Editing a nanobody against a Microvirga DUF6894 domain-containing protein

Target, the DUF6894 domain-containing protein from Microvirga: MRYYFHLVSDQTQFLDHTGLDIPDLATAKDEVQNTLAQLRRTMDDVEDWAGWRLEVVSSEGSLLCSVSLMATVH

Starting nanobody, numbered sequentially along the chain, as is the target: QVQLQESGGGLVQPGGSLRLSCAASGDGVSILSSGWYRQAPGHQRELVAVKLTSGVQLYTESVKGRFTISRDNARKMVYLQMNSLKPEDTAVYYCNARIESYSGGGPTEAKYWGQGTQVTVSS

The predicted pose of the binder on its target:
Amino acid sequence: MRYYFHLVSDQTQFLDHTGLDIPDLATAKDEVQNTLAQLRRTMDDVEDWAGWRLEVVSSEGSLLCSVSLMATVH
Amino acid sequence: QVQLQESGGGLVQPGGSLRLSCAASGDGVSILSSGWYRQAPGHQRELVAVKLTSGVQLYTESVKGRFTISRDNARKMVYLQMNSLKPEDTAVYYCNARIESYSGGGPTEAKYWGQGTQVTVSS
């Protein structure tokens, strides 16, 4: 199934119009974590991730998850 | 030494197209992730597009459907195809990238910025 990885806040959205084809839910959860890590590395000039979320939606438009980029990493 | 060099900016009429290029130079370089930012006079620099290592591509809402980021790994190039240009797209465009390079002491990874290229959309 194709999933879209959007980076959103209350004021601003960065939208994924391409998406990734992902075979199952376990792999989708792994890609969410990988995408979070890549965003933090790529946009490391962002001083404050407060209010930012990664929202993952299916090709049918259903919200699969919304994960805060401010989440504590342990 | 790793460097990023932008090209392809210029003056174009509204509705026109431009393709920005960003060349990464240096021995043994690999582009891990890349992005384009822009800054208009009197405004803060803003992210336009980013392409992650996984292939995820994110675009600011105002350019949705008009701009496409891409990469040619063999040529060490990052591109921004800009279609249906509007006067509000007028800005200096900067490429950035996280680049892994080999220098004999093992791989190093750092973030690099280009010098910027002017895009002006005016009738």

All structures and binding effects here are computed predictions, and however plausible, none has been measured.

1. Would you expect asparagine in place of Ser54, in the binder's CDR2, to help it engage the target? Result: Yes, it is predicted to help. Serine hydrogen bonds to target Gln38 through its backbone, whereas asparagine hydrogen bonds to Glu31 and Thr35 on the target's helix. Its longer side chain ends in an amide that can both donate and accept, which probably suits these polar neighbours. The Asn54 design becomes the incumbent, the best design so far.

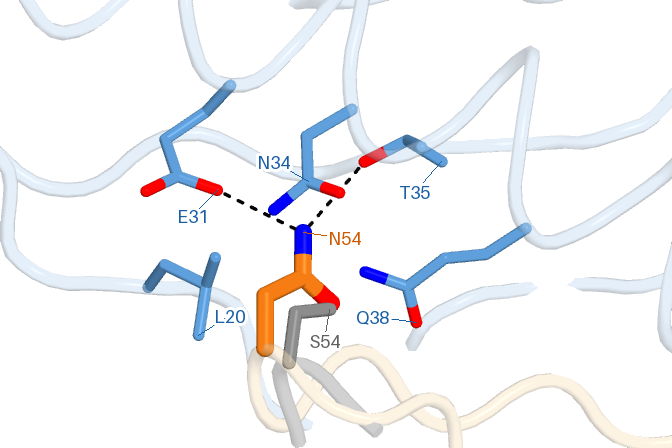
Asparagine in place of binder Ser54, with the old side chain gray, the new one orange, and target Leu20, Glu31, Asn34, Thr35 and Gln38 blue. The close-ups each come from a single predicted structure, whose polar contacts are dashed; a bond that most other predictions lack is treated as absent in the text.

2. Would tyrosine in place of Asn54 leave the binder binding any differently from the incumbent? Result: Yes, more weakly, by prediction. The ring lies against target Asn34 and Gln38, but the hydrogen bonds to Glu31 and Thr35 disappear, and binder Val56 loses touch with target Leu20. Added bulk seems a poor exchange for well-placed polar bonds. Asn54 stays.

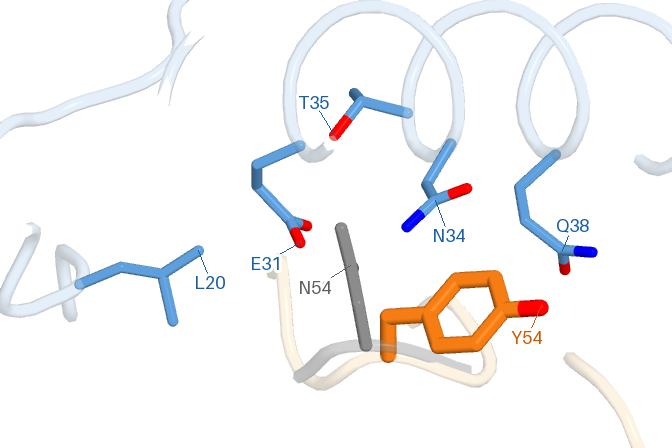
Tyrosine in place of binder Asn54, near target Glu31, Asn34, Thr35 and Gln38.

3. Rate leucine in place of Arg98, in the binder's CDR3: helps, hurts, or neutral? Result: Neutral, as modelled. Arginine rests against target Arg41 and hydrogen bonds to its backbone, at the price of bringing like charges together. Leucine keeps the packing while shedding both the bond and the repulsion, changes that may roughly cancel. The incumbent keeps Arg98.

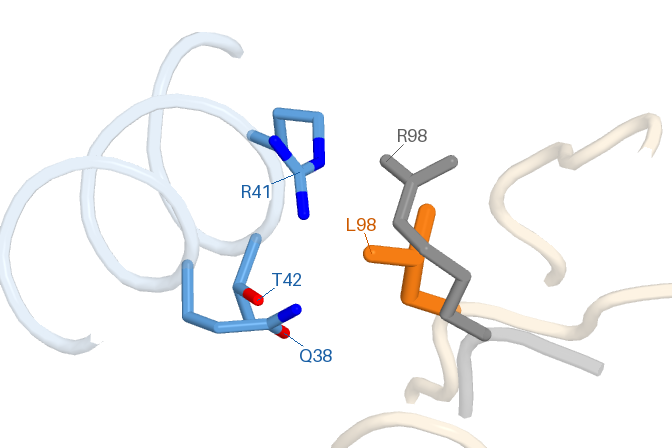
Leucine in place of binder Arg98, near target Gln38, Arg41 and Thr42.

4. Do proline in place of Thr53, isoleucine in place of Val56 and leucine in place of Pro107 together improve binding? Result: No, the predicted effect is roughly neutral. In CDR2, Pro53 leans on target Gln38 where threonine offered hydrogen bonds, and Ile56 adds target Thr35 to valine's contacts with Phe5 and Leu20. Binder position 107, in CDR3, makes no lasting contact either way. A neutral total could conceal opposing effects. None of these edits is carried forward.

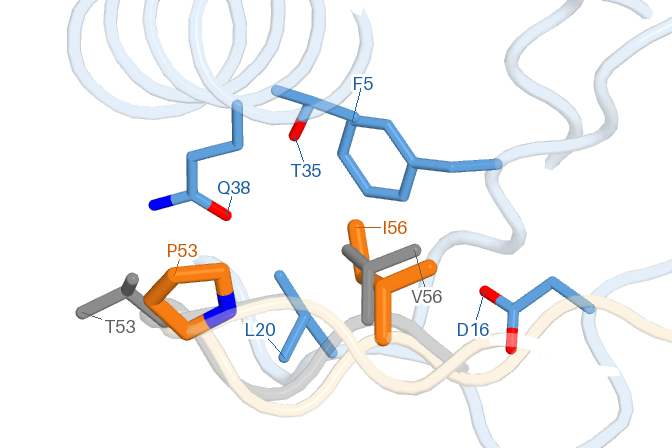
Isoleucine in place of binder Val56 and proline in place of Thr53, near target Phe5, Leu20, Thr35 and Gln38.

5. Is valine in place of Gly55, in CDR2, likely to make the binder stickier toward the target? Result: No, it is predicted to be far less sticky. Valine settles against target Leu20, which glycine only grazes. However, binder Asn54 loses its hydrogen bonds to target Glu31 and Thr35, and binder Thr53 loses its backbone bond to Gln38. Glycine permits backbone angles that other residues resist, so the loop may need it to position these neighbours. Gly55 stays.

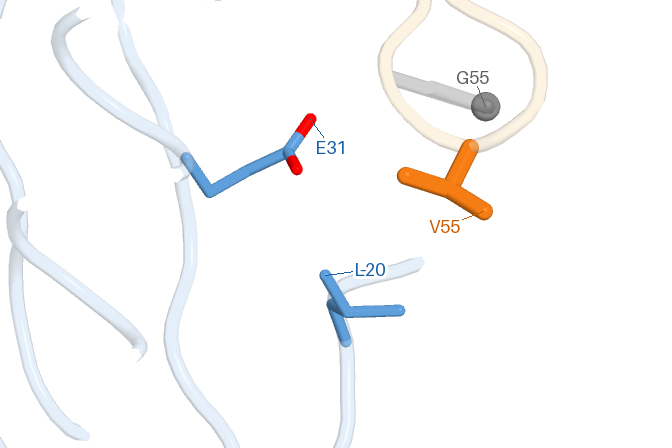
Valine in place of binder Gly55, near target Leu20 and Glu31.

6. Would you expect serine in place of Asn54, proline in place of Gly55 and tyrosine in place of Arg98 to help the binder engage? Result: No, they should hinder it greatly in the model. Ser54 only brushes the target's helix, without the bonds to Glu31 and Thr35. Pro55 meets target Leu20 as binder Val56 loses it, and Tyr98 lies against target Arg41 without arginine's hydrogen bond. Undoing round 1 and stiffening the loop are both plausible costs, though their shares cannot be separated. The incumbent stands.

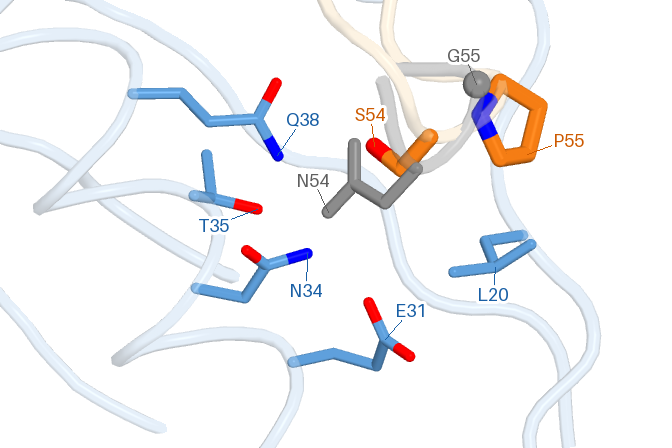
Serine in place of binder Asn54 and proline in place of Gly55, near target Leu20, Glu31, Thr35 and Gln38.

7. Would alanine in place of Gly55, tyrosine in place of Leu58 and arginine in place of Tyr59, all in CDR2, change how the binder binds? Result: Yes, it is predicted to bind much more weakly. Ala55 has no stable contact. Leu58 sits against target Leu7, Phe14 and Asp16; tyrosine trades Asp16 for Leu39 and hydrogen bonds to the backbone of Phe5. Arg59 merely skims target Phe14, giving up Tyr59's contact with His17 and its backbone pairing with Leu15. Loosening that hold on the target's strand may matter, but any of the edits could contribute. All are dropped.

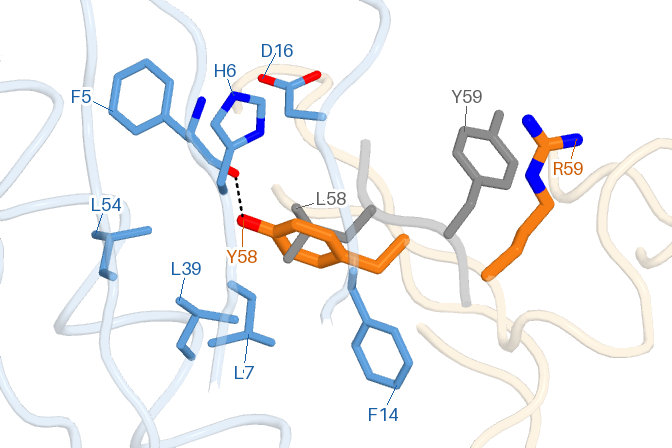
Tyrosine in place of binder Leu58 and arginine in place of Tyr59, near target Phe5, Leu7, Phe14, Asp16 and Leu39.

8. Rate isoleucine in place of Thr53, leucine in place of Tyr59 and proline in place of Arg98: helps, hurts, or neutral? Result: Hurts, according to the prediction. Ile53 keeps the backbone bond to target Gln38, but its side chain can only pack there. Leu59 loses the pairing with target Leu15 and the contact with His17. Pro98 hardly reaches target Arg41, and binder Lys111 loses its bond to the backbone of Thr42. With several parts of the interface loosened, no single edit can be blamed. The incumbent is unchanged.

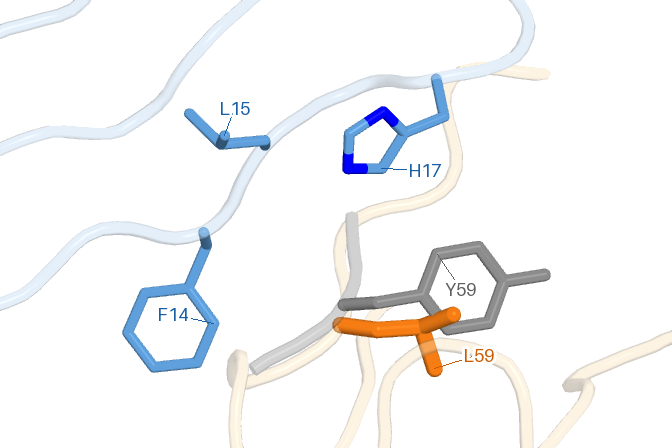
Leucine in place of binder Tyr59, near target Phe14, Leu15 and His17.

9. Does tryptophan in place of Arg98 improve binding? Result: No, it makes predicted binding worse. Like leucine, it keeps contact with target Arg41 while removing the charge and the hydrogen bond. Here, though, binder Tyr37 gains contacts with target Met43 and Asp44, while binder Leu52, Tyr59 and Glu61 lose theirs with Thr42, His17 and Gln13, respectively. Since leucine is tolerated, the likelier trouble is a large ring shifting how the binder sits. Arg98 stays.

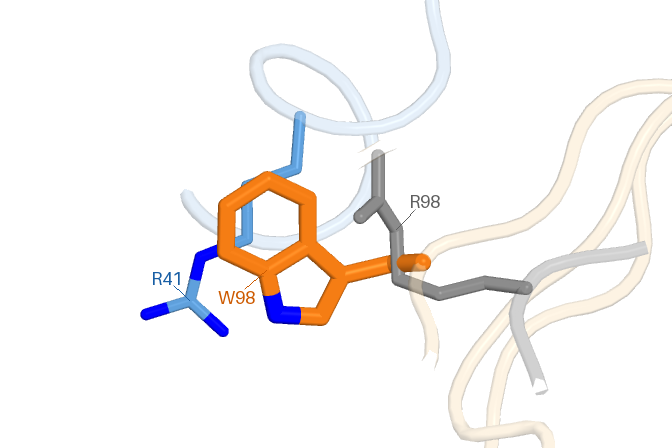
Tryptophan in place of binder Arg98, beside target Arg41.

10. Are threonine in place of Ser33, serine in place of Gly55 and phenylalanine in place of Leu58 likely to make the binder stickier? Result: No, likely far less sticky, as modelled. In CDR1, Thr33 touches target Thr42 but hydrogen bonds to Gln38 instead of it. Ser55, like glycine, only grazes target Leu20. Phe58 keeps Leu7 and reaches target Phe5, His6, Leu39 and Leu54, but leaves Phe14 and Asp16. Every design lacking Gly55 so far fares much worse, making that edit a suspect, although it is not isolated here. None is kept.

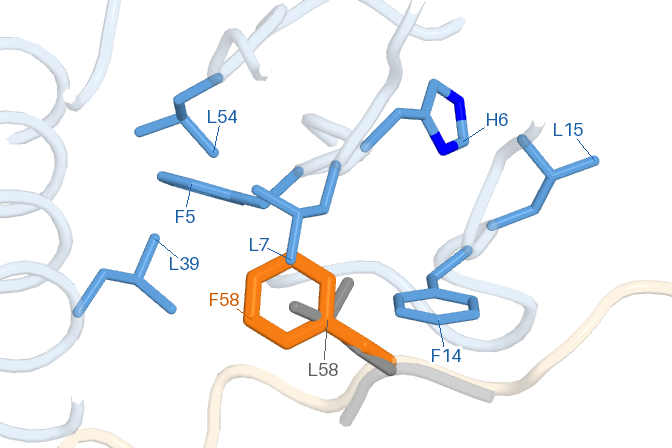
Phenylalanine in place of binder Leu58, near target Phe5, His6, Leu7, Phe14, Leu39 and Leu54.

11. Would you expect isoleucine in place of Val56, on its own, to help the binder engage? Result: No, it is predicted to hinder engagement. As in round 4, it adds target Thr35 to the contacts with Phe5 and Leu20. Elsewhere, binder Tyr37 meets target Val46, but binder Leu52 loses Thr42 and Arg98 loses its bond to the backbone of Arg41. The extra carbon may nudge the binder out of position, a cost the accompanying edits perhaps offset in round 4. Val56 stays.

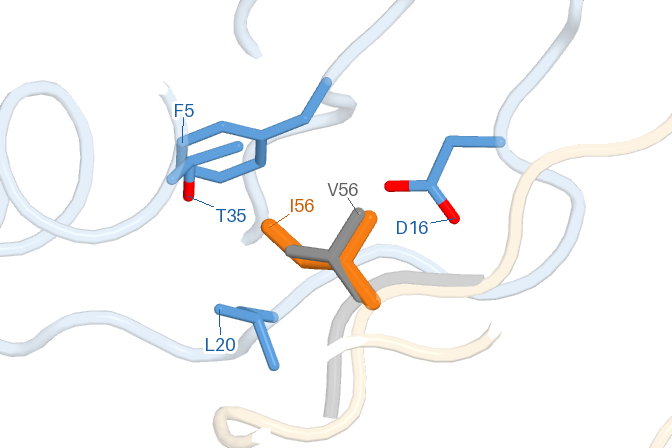
Isoleucine in place of binder Val56, near target Phe5, Asp16, Leu20 and Thr35.

12. Would phenylalanine in place of Gln57, in CDR2, leave the binder binding any differently from the incumbent? Result: Yes, far more weakly, by prediction. Glutamine lightly touches the target from Leu15 to Thr18. Phenylalanine rests on Thr18 alone, and binder Glu61 loses contact with target Gln13. A bulky nonpolar ring may suit this polar loop poorly, but the contacts do not explain so large a drop. Gln57 stays.

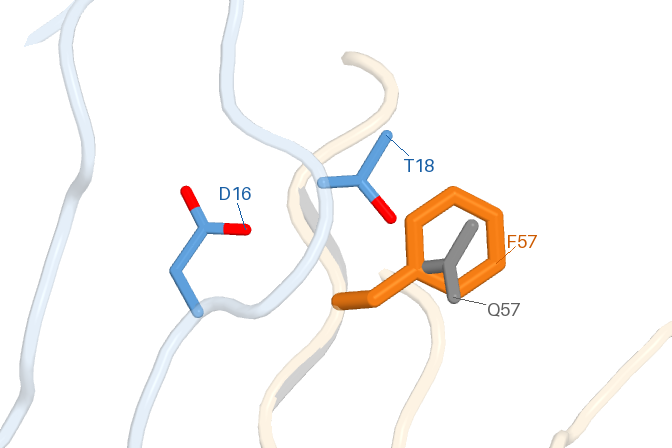
Phenylalanine in place of binder Gln57, near target Asp16 and Thr18.

13. Rate serine in place of Thr53, serine in place of Asn54 and threonine in place of Gln57: helps, hurts, or neutral? Result: Hurts, in the model. Ser53 preserves the hydrogen bonds to target Gln38, and Thr57 forms new ones with Asp16, His17 and Thr18. Ser54 returns to a backbone bond with Gln38, surrendering target Glu31 and Thr35. Round 1 makes that reversal a likely cost, while the worth of Thr57 alone remains unknown. The incumbent stands.

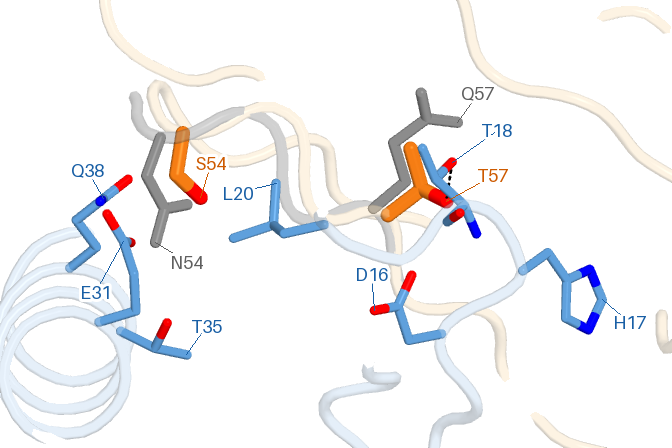
Threonine in place of binder Gln57 and serine in place of Asn54, near target Asp16, His17, Thr18, Glu31, Thr35 and Gln38.

14. Do proline in place of Thr53, phenylalanine in place of Ser101 and arginine in place of Gly106 together improve binding? Result: Yes, they improve predicted binding. Pro53 again exchanges hydrogen bonds with target Gln38 for packing. Binder Glu61 now pairs backbone to backbone with target Gln13 instead of just touching it, while binder Lys64 leaves His17. CDR3 positions 101 and 106 have no lasting target contact before or after. Proline might steady CDR2, or the CDR3 edits might act indirectly, but nothing isolates the cause. All three edits join Asn54 in the new incumbent.

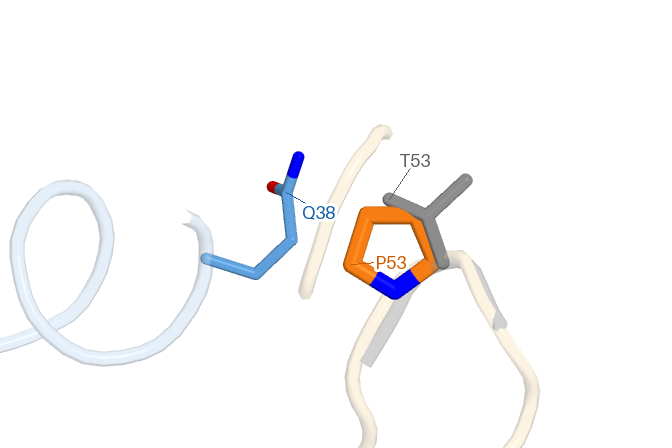
Proline in place of binder Thr53, beside target Gln38.

15. Is asparagine in place of Leu58 likely to make the binder stickier? Result: No, it is predicted to be less sticky. Asparagine still touches target Leu7 and Phe14 and gains hydrogen bonds to the backbones of Phe5 and Phe14, while losing contact with Asp16. Those bonds probably fail to repay the cost of taking an amide out of water and placing it among hydrophobic side chains. Leu58 stays.

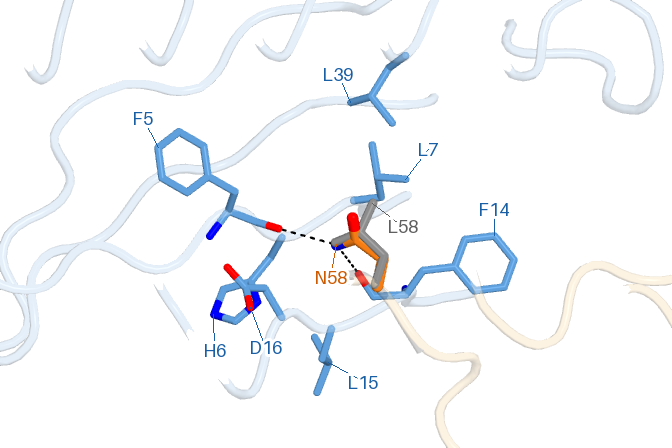
Asparagine in place of binder Leu58, near target Phe5, Leu7, Phe14 and Asp16.

16. Would you expect tyrosine in place of Leu58, on its own, to help the binder engage? Result: No, it should hinder engagement, as modelled. Tyrosine keeps target Leu7 and Phe14, swaps Asp16 for Leu39 and bonds to the backbone of Phe5. Meanwhile binder Tyr59 loses its pairing with target Leu15, and framework residues Leu47 and Thr60 lose target Met43 and Phe14, respectively. The larger ring seems to push its neighbours off the target. The incumbent keeps Leu58.

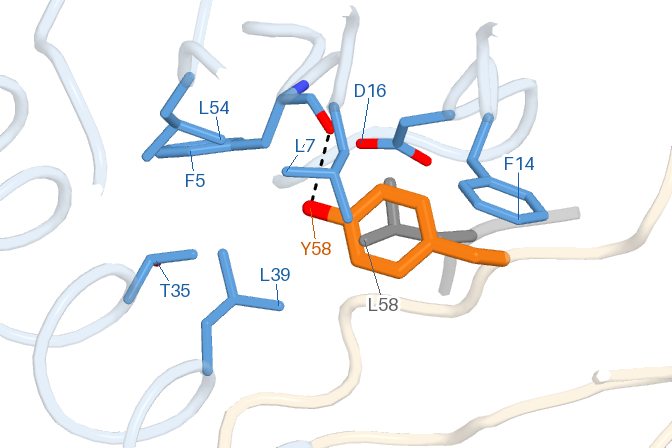
Tyrosine in place of binder Leu58, near target Phe5, Leu7, Phe14, Asp16 and Leu39.

17. Would glutamine in place of Val56, tyrosine in place of Leu58 and glutamine in place of Glu109 change how the binder binds? Result: Yes, it is predicted to bind far more weakly. Gln56 bonds to target Asp16 and keeps Leu20 but leaves Phe5. Tyr58 reaches target Phe5, Leu15 and Leu39 but leaves Leu7. In CDR3, Gln109 loses glutamate's faint contact with target Arg41. Binder Asn54 also loses its bonds to Glu31 and Thr35, and binder Lys111 its salt bridge to Asp45. Tyr58 is unfavorable alone, and the other edits may deepen the loss. None is kept.

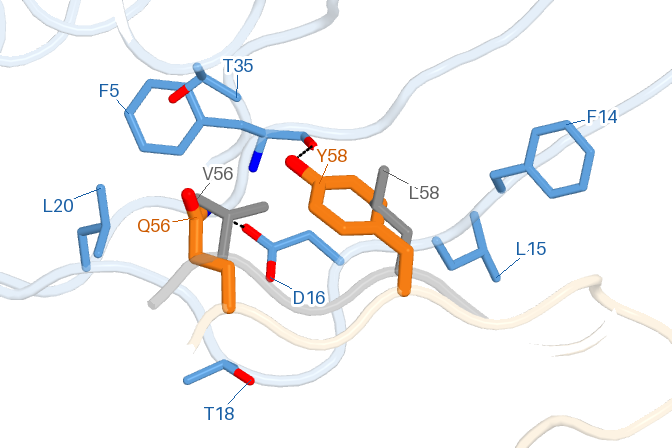
Tyrosine in place of binder Leu58 and glutamine in place of Val56, near target Phe5, Phe14, Leu15, Asp16 and Leu20.

The best design overall comes from round 14 and carries Pro53, Asn54, Phe101 and Arg106. It is predicted to bind far better than the starting nanobody, with moderate confidence in the modelled interface.

Final sequence: QVQLQESGGGLVQPGGSLRLSCAASGDGVSILSSGWYRQAPGHQRELVAVKLPNGVQLYTESVKGRFTISRDNARKMVYLQMNSLKPEDTAVYYCNARIEFYSGGRPTEAKYWGQGTQVTVSS

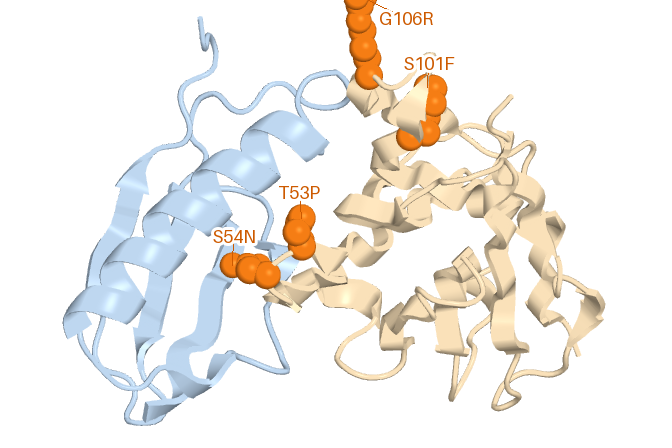
The whole final complex, with the target pale blue, the binder pale orange and the side chains that differ from the start as orange spheres.

For this target, the predictions favor a closely fitting CDR2. On the helical side, they favor asparagine at binder position 54, bonding to target Glu31 and Thr35, with glycine beside it at 55. Binder Leu52 lies against target Gln38, Leu39 and Thr42, and Pro53 against Gln38, though proline's benefit appears only in combination with Phe101 and Arg106. On the strand side, they favor modestly sized hydrophobic side chains: valine at 56 for target Phe5 and Leu20, and leucine at 58 for Leu7 and Phe14. Binder Tyr59 and Glu61 add backbone pairing with target Leu15 and Gln13.

The best design also retains binder Ser33 bonding to target Thr42, Leu47 against Phe14 and Met43, Thr60 against Phe14, and a positive Lys111 opposite Asp44 and Asp45, though none of these is tested alone. At binder position 98, arginine and leucine do about equally well against target Arg41.

The predictions argue against replacing binder Gly55, enlarging Val56, putting asparagine at 58, or introducing the aromatic rings tried alone at 54, 57, 58 and 98. A new contact often comes with losses elsewhere, so they favor edits that leave the rest of the interface in place.